# Mutating a minibinder against a Lactococcus lactis antirestriction protein

Our target is a conjugative transposon antirestriction protein from Lactococcus lactis.

Target sequence: MTQKNSRTGQWFDLPSPEFERRLKWLGSKGIEPVVLDITGDVPFSVLKHIKVSDLNEVAQALEELDVEIIENLETFLAYETLEELIESDGKHFFFHGGDGMTEIAENLVKNGEISPYIDESDLMADYLDFEAIGRDLENSYNFFELPDGEMVEYVD

Starting binder: GEFFFERNKDGKFVLRALLQYYRKTANGEPINLFSPDLDQLKKDKKILEAELKAAEDEEEREFLKELIADIQKEIEILEKEQ

Co-folded model of the target and the binder:
Amino acid sequence: MTQKNSRTGQWFDLPSPEFERRLKWLGSKGIEPVVLDITGDVPFSVLKHIKVSDLNEVAQALEELDVEIIENLETFLAYETLEELIESDGKHFFFHGGDGMTEIAENLVKNGEISPYIDESDLMADYLDFEAIGRDLENSYNFFELPDGEMVEYVD
Amino acid sequence: GEFFFERNKDGKFVLRALLQYYRKTANGEPINLFSPDLDQLKKDKKILEAELKAAEDEEEREFLKELIADIQKEIEILEKEQ
Repeated sequence: MTQKNSRTGQWFDLPSPEFERRLKWLGSKGIEPVVLDITGDVPFSVLKHIKVSDLNEVAQALEELDVEIIENLETFLAYETLEELIESDGKHFFFHGGDGMTEIAENLVKNGEISPYIDESDLMADYLDFEAIGRDLENSYNFFELPDGEMVEYVD
Repeated sequence: GEFFFERNKDGKFVLRALLQYYRKTANGEPINLFSPDLDQLKKDKKILEAELKAAEDEEEREFLKELIADIQKEIEILEKEQ
């Protein structure tokens, strides 16, 4: 017996073998399953269009994503569909250390990681100003900020 | 980068779905098997018992027996909490 129920249905953990078994049983009886609500770390609005038979598999994939992606899922979905995000396992998103673009630019230069973005020969002319480098990165690439202040880059 | 990932990797993923578990009666009304209302559970059990009495299909009869058993277990749980 599942633990907590309501007047409208029965709650199942996702993913769970119990959910899968119940779906198979309903299918064997010709009863179309209906999911009325989803609660927890992913809002129902994200999952309500997923076929009920796919929900365990989708939940399993979501469980493997970085917690920061799950906590801010709506923001990441502005860059990839749910299907794309699950297929890529979030690997198109790079989390950058630094408070704001000026510090990120400083860290990229100091760590020797700036060359994918800016030719290092150009740095010697005018780019000792990390605020200016940060603006150039923000203008040329897909950086965005999470509610906790963490900076993320989407690389398509 | 991995600067942020070291904060809390032990966070527990929690996701739950509310699966509607119903069968329409002969007149098309859905029955919810897990109402928190004891009086409604007893009414629903009586409806399912009447449907079982009228049912001729063995697979439908088995389904109804399972539903009735589940609703009876819930009734017993709620009666113990009186």

Every structure and binding outcome here comes from computation, with no experimental measurement behind it.

1. We begin with F13Y. F13 sits in a binder loop, against the target's D41, V42, L62 and E63. The variant is predicted to bind less strongly, so the starting design remains our parent. No reliable complex emerges, but the added hydroxyl may be costly to bury there.

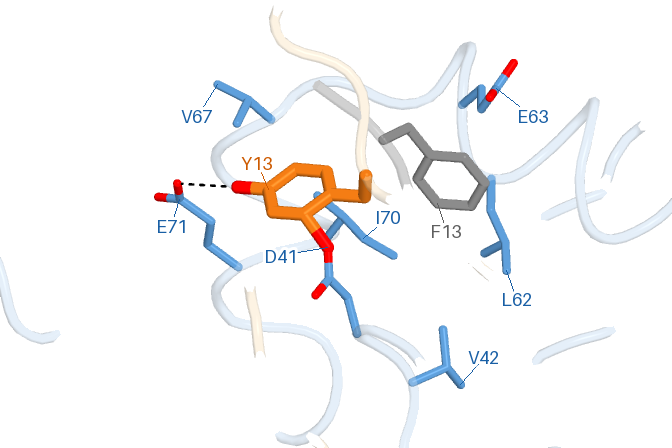
F13Y with target D41, V42, L62 and E63, showing the old side chain in gray, the new in orange and target residues in blue. The close-ups each come from a single predicted structure, whose polar contacts are dashed; the text goes by what most predictions agree on, which may be fewer bonds.

2. Next is F4N+L18M. Loop residue F4 has no lasting target contact, while L18, in the binder's first strand, touches target G9, Q10 and W11 and pairs its backbone with L36 and D37. Relative to the parent, the pair is predicted to disfavor complex formation. The binder's placement becomes uncertain. Methionine may fit less snugly than branched leucine, but we cannot separate the two mutations.

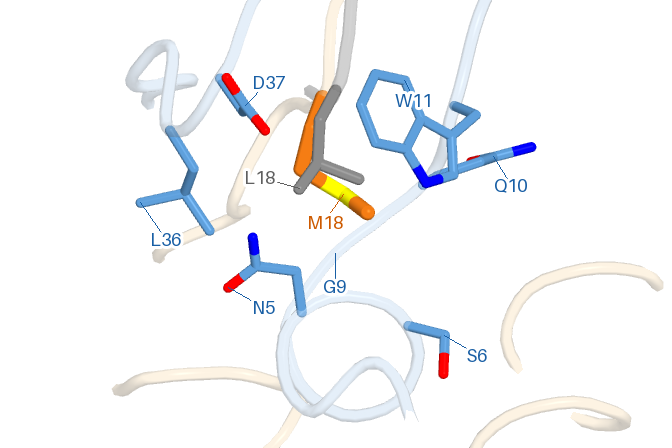
L18M with target G9, Q10, W11, L36 and D37.

3. Now we evaluate F5I, at a loop position with no regular target partner. This binder is predicted to bind about as strongly as the parent, which we retain. Isoleucine finds no partner either, although binder Y22 gains contact with target V34.

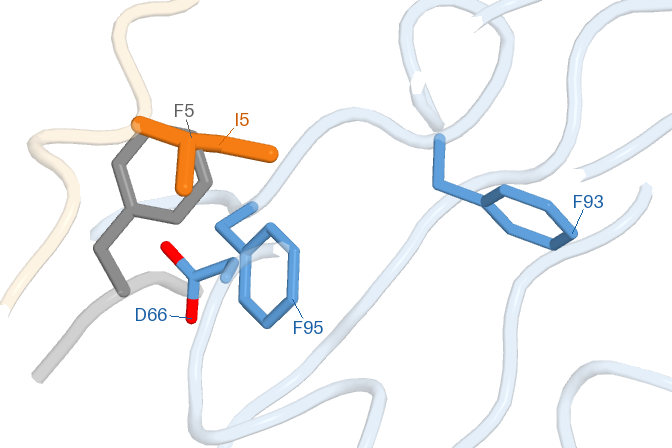
F5I, with the binders overlaid, near target D66, F93 and F95.

4. F13I returns to the ring lying against target D41, V42, L62 and E63. The variant's predicted affinity decreases, with no dependable structure to inspect. Since tyrosine also falls short, the site may prefer a ring that is entirely nonpolar.

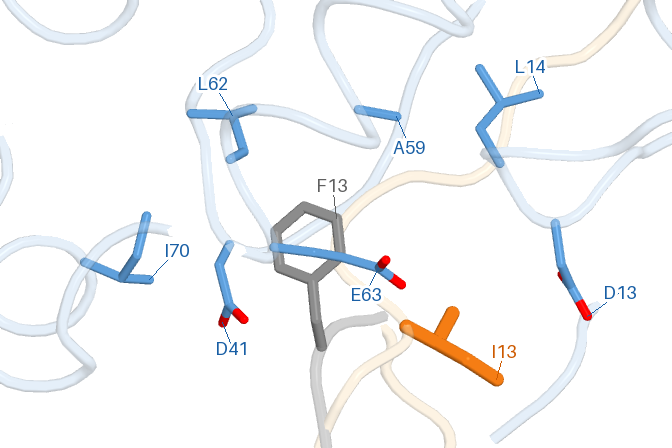
F13I with target D41, A59, L62 and E63.

5. N32Q lengthens a residue in the binder's second strand that only grazes target R7 and T8. What happens to predicted binding is that it goes up, making this our parent. Q32 just brushes target S6, but the binder shifts. Its L18 reaches target R7, its L19 trades target L23 for V35, and its Q20 hydrogen-bonds to the target's T8 backbone. The benefit may come from this repositioning.

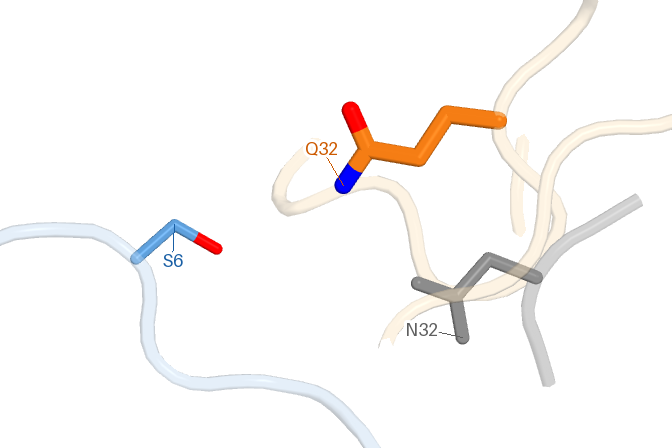
N32Q, with the binders overlaid, near target S6.

6. L15R changes a first-strand leucine that pairs its backbone with target L14 and nestles among L14, I38, V42 and L47. When it is introduced into the parent, modelled binding declines. No trustworthy complex results, plausibly because this hydrophobic pocket offers nothing to offset a buried charge.

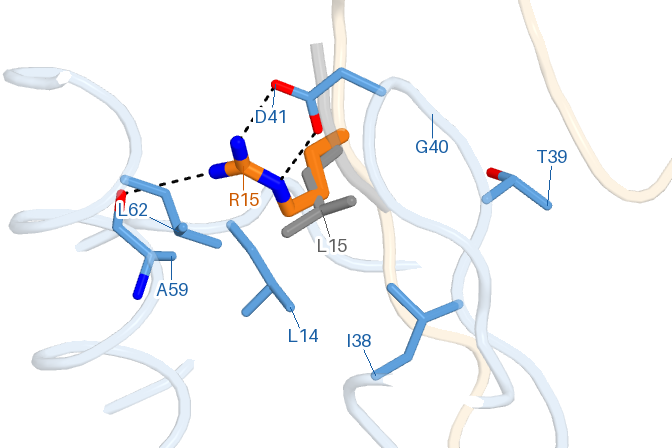
L15R with target L14, I38, D41 and L62.

7. Consider A17V+F63Y. A17, in the first strand, pairs with the target's F12 backbone and touches its L14. F63, in the binder's second helix, rests on target W25. The variant is expected to bind less strongly, and its geometry is unresolved. Valine might crowd the strand interface, though this pair alone cannot tell us.

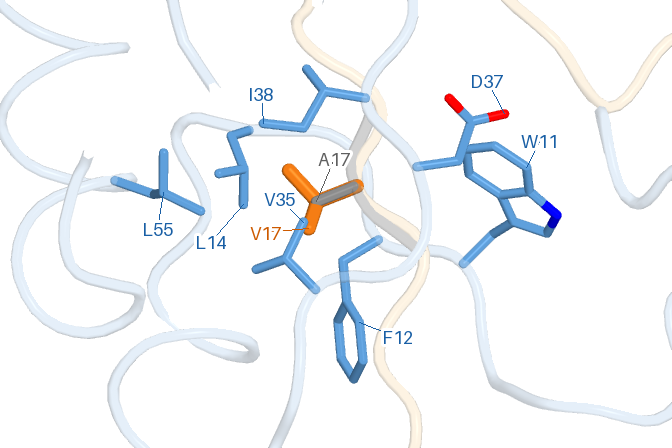
A17V with target F12, L14, V35 and I38.

8. E60D+F63Y alters two second-helix residues that touch target W25, with E60 also forming a salt bridge to target K29. Relative to the parent, it is predicted to favor complex formation greatly, and we carry both mutations forward. D60 keeps the bridge and hydrogen-bonds to W25, while Y63 lies against target R22 and W25. Binder E51 and E59 gain salt bridges to target K29 and R21, respectively. The shorter acid may be better placed for tryptophan's ring NH. In hindsight, A17V looks the likelier problem in the previous variant.

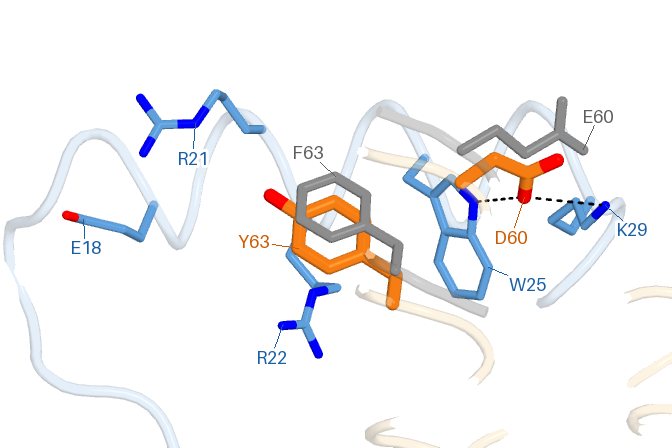
E60D+F63Y with target R21, R22, W25 and K29.

9. E51Q neutralizes the acid in the binder's first helix that pairs with target K29. Predicted affinity decreases sharply. Q51 holds no lasting contact, and the binder shifts. Because glutamine is nearly the same size, the charge is probably what matters.

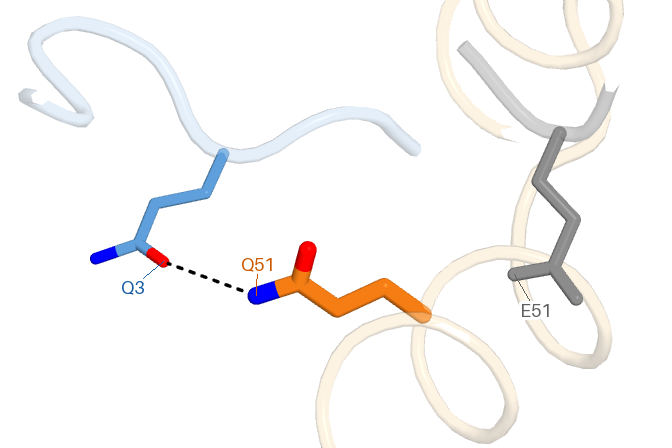
E51Q, with the binders overlaid, near target Q3.

10. L64F enlarges a second-helix leucine that leans on target W25. The variant's computed affinity falls steeply. F64 has no consistent target contact, suggesting that the rigid ring cannot occupy leucine's place.

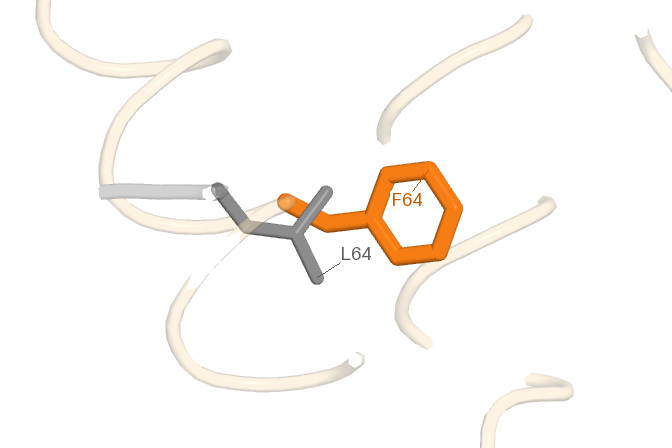
L64F, with the binders overlaid and no target residue close enough to draw.

11. R7Y replaces a binder loop arginine that has no stable target partner. What happens to predicted binding is that it stays roughly put, and the parent stands. Tyrosine finds no partner either. Binder L15 gains target A59 while binder F13 loses target P15, L62 and E63, so this region seems to allow some rearrangement.

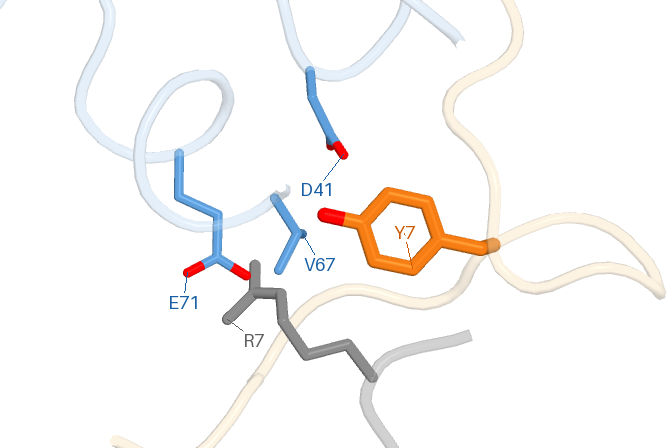
R7Y, with the binders overlaid, near target D41, V67 and E71.

12. R7P puts proline at that same unengaged position. When it is introduced, modelled binding holds about steady, and we keep arginine. Proline makes no lasting contact, and the position appears tolerant of very different side chains.

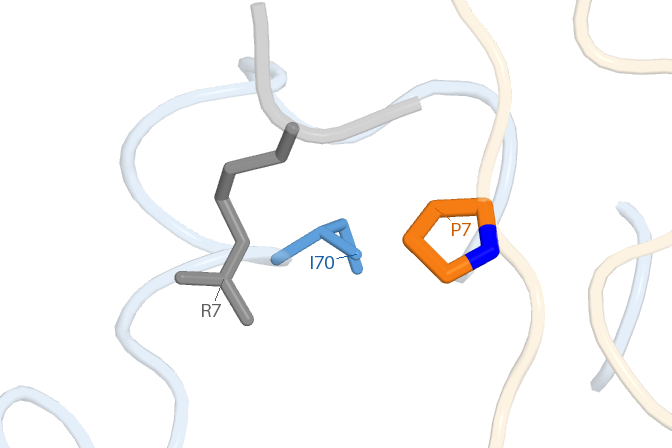
R7P, with the binders overlaid, near target I70.

13. K9P changes a nearby loop lysine, also without a regular target contact. The variant is predicted to bind more strongly and becomes the parent. P9 gains no partner, so contacts do not explain this. Proline might stiffen the loop in a useful shape.

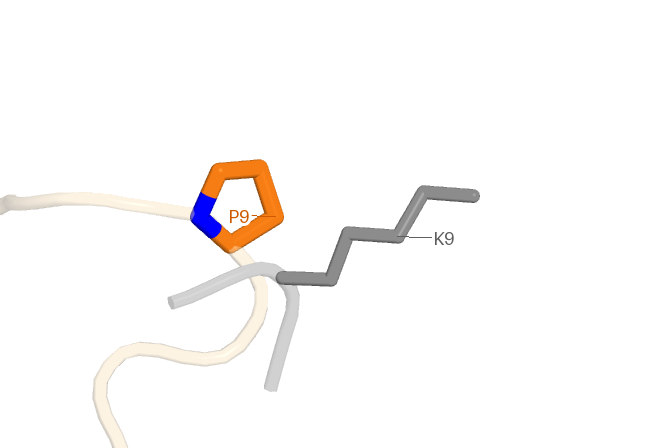
K9P, with no target residue close enough to draw.

14. Q20E adds a charge where the binder's first strand pairs with the backbone of target V34 and lies against L36. Relative to the parent, it is predicted to disfavor complex formation strongly. We get no reliable structure, but a carboxylate may be hard to strip of water beside these nonpolar residues.

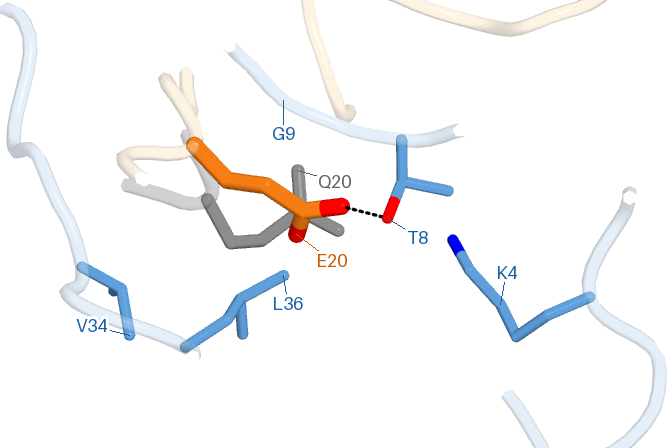
Q20E with target T8, G9, V34 and L36.

15. We evaluate L67F, at a second-helix position that skims target Q10 and W25. This binder is predicted to bind far more weakly than the parent. F67 does settle against W25, but binder R23 loses its hydrogen bond to the target's K29 backbone and its contact with I31. The local gain may come at the expense of the wider fit.

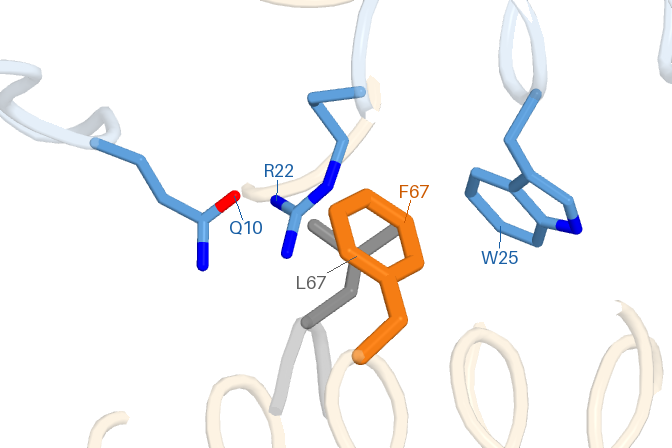
L67F with target Q10, R22 and W25.

16. D60E restores the longer acid where aspartate engages target W25 and K29. The variant's predicted affinity decreases greatly. The K29 salt bridge survives but the W25 hydrogen bond disappears, suggesting that side-chain length matters even with the charge unchanged.

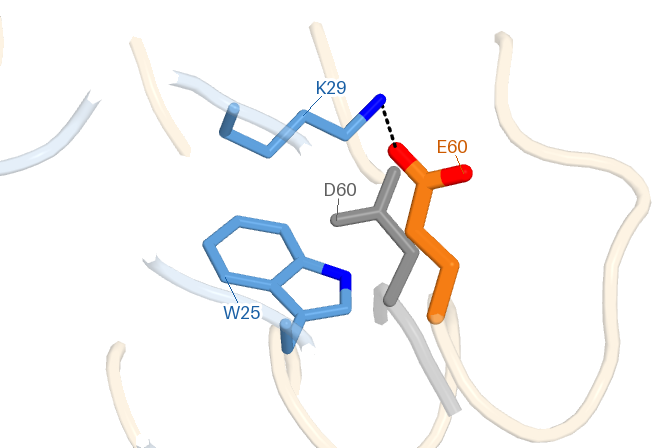
D60E with target W25 and K29.

17. L67T swaps the leucine skimming target Q10 and W25 for a small polar residue. What happens to predicted binding is that it goes far down. T67 only grazes target R22, and binder Y63 loses its contact with that arginine. With phenylalanine also disfavored, leucine's size and shape may help seat the helix.

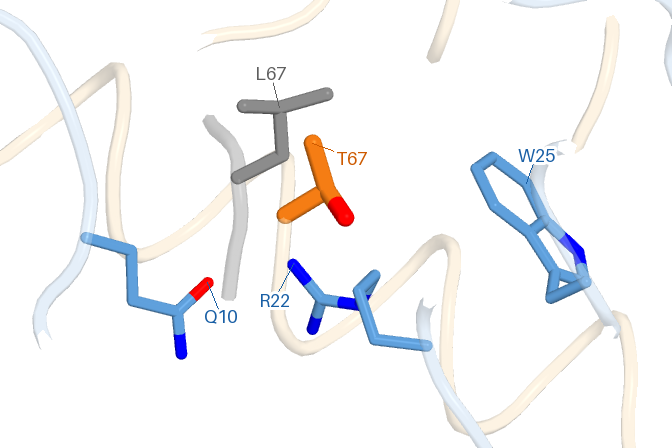
L67T with target Q10, R22 and W25.

18. Y63F removes the hydroxyl from the ring resting on target R22 and W25. When it is introduced, modelled binding declines steeply. F63 keeps W25 but touches target R21 instead of R22. Tyrosine's polar tip may suit the surroundings of R22, although no hydrogen bond from it is seen.

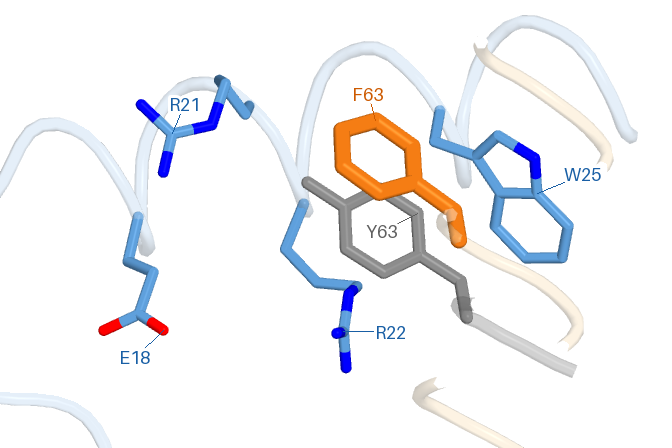
Y63F with target E18, R21, R22 and W25.

19. E74H changes a second-helix glutamate that touches and hydrogen-bonds to target T8. The variant is expected to bind much less strongly. H74 contacts target R7 and T8 and hydrogen-bonds to the backbone of R7 and G9, so local contacts hardly explain the drop. As in the preceding four variants, binder R23 loses its bond to target K29 while binder Y21 gains one to target R22, perhaps marking a poorer overall fit.

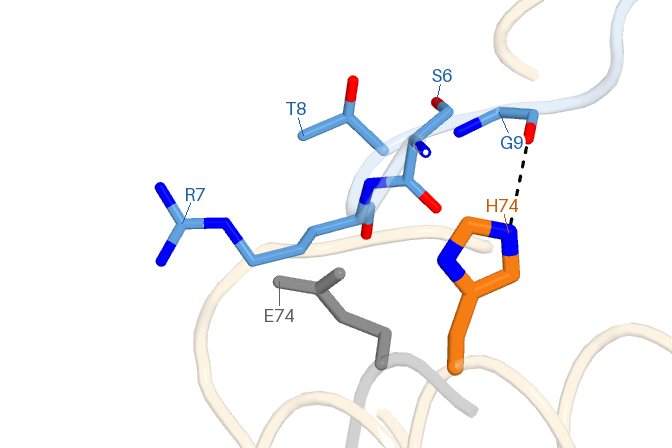
E74H with target S6, R7, T8 and G9.

The best design carries K9P+N32Q+E60D+F63Y. It is predicted to bind far better than the start, with a confidently modelled interface.

Final binder: GEFFFERNPDGKFVLRALLQYYRKTANGEPIQLFSPDLDQLKKDKKILEAELKAAEDEEDREYLKELIADIQKEIEILEKEQ

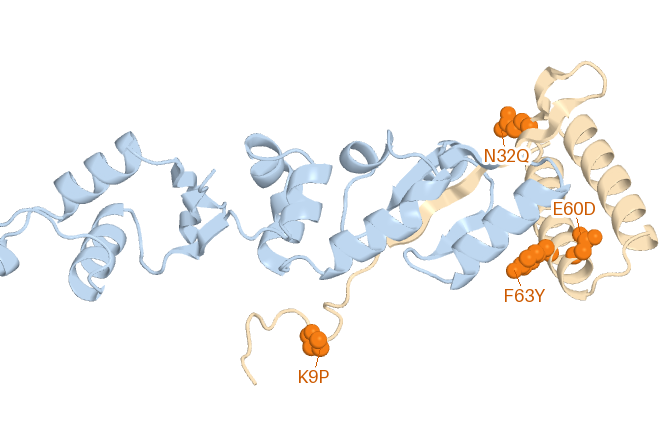
The final complex, with the target pale blue, the binder pale orange and the mutated side chains as orange spheres.

So what does this target want? The predictions favor a binder segment, from V14 to Y22, that hydrogen-bonds backbone to backbone with the target. In and beside it, they prefer phenylalanine at 13, leucine in the hydrophobic pocket at 15 and neutral glutamine at 20. A17 and L18 also look worth keeping, although each was changed only as part of a pair.

Around the target's R22, W25 and K29, the predictions favor glutamate at binder position 51, the shorter aspartate at 60, tyrosine at 63 and leucines at 64 and 67. Glutamate at 74 suits target T8, while glutamine at 32 and proline at 9 appear to help indirectly. The predictions argue against adding charge at 15 or 20, removing it at 51 or 74, placing bulky rings at 64 or 67, and shrinking 67 to a small polar residue.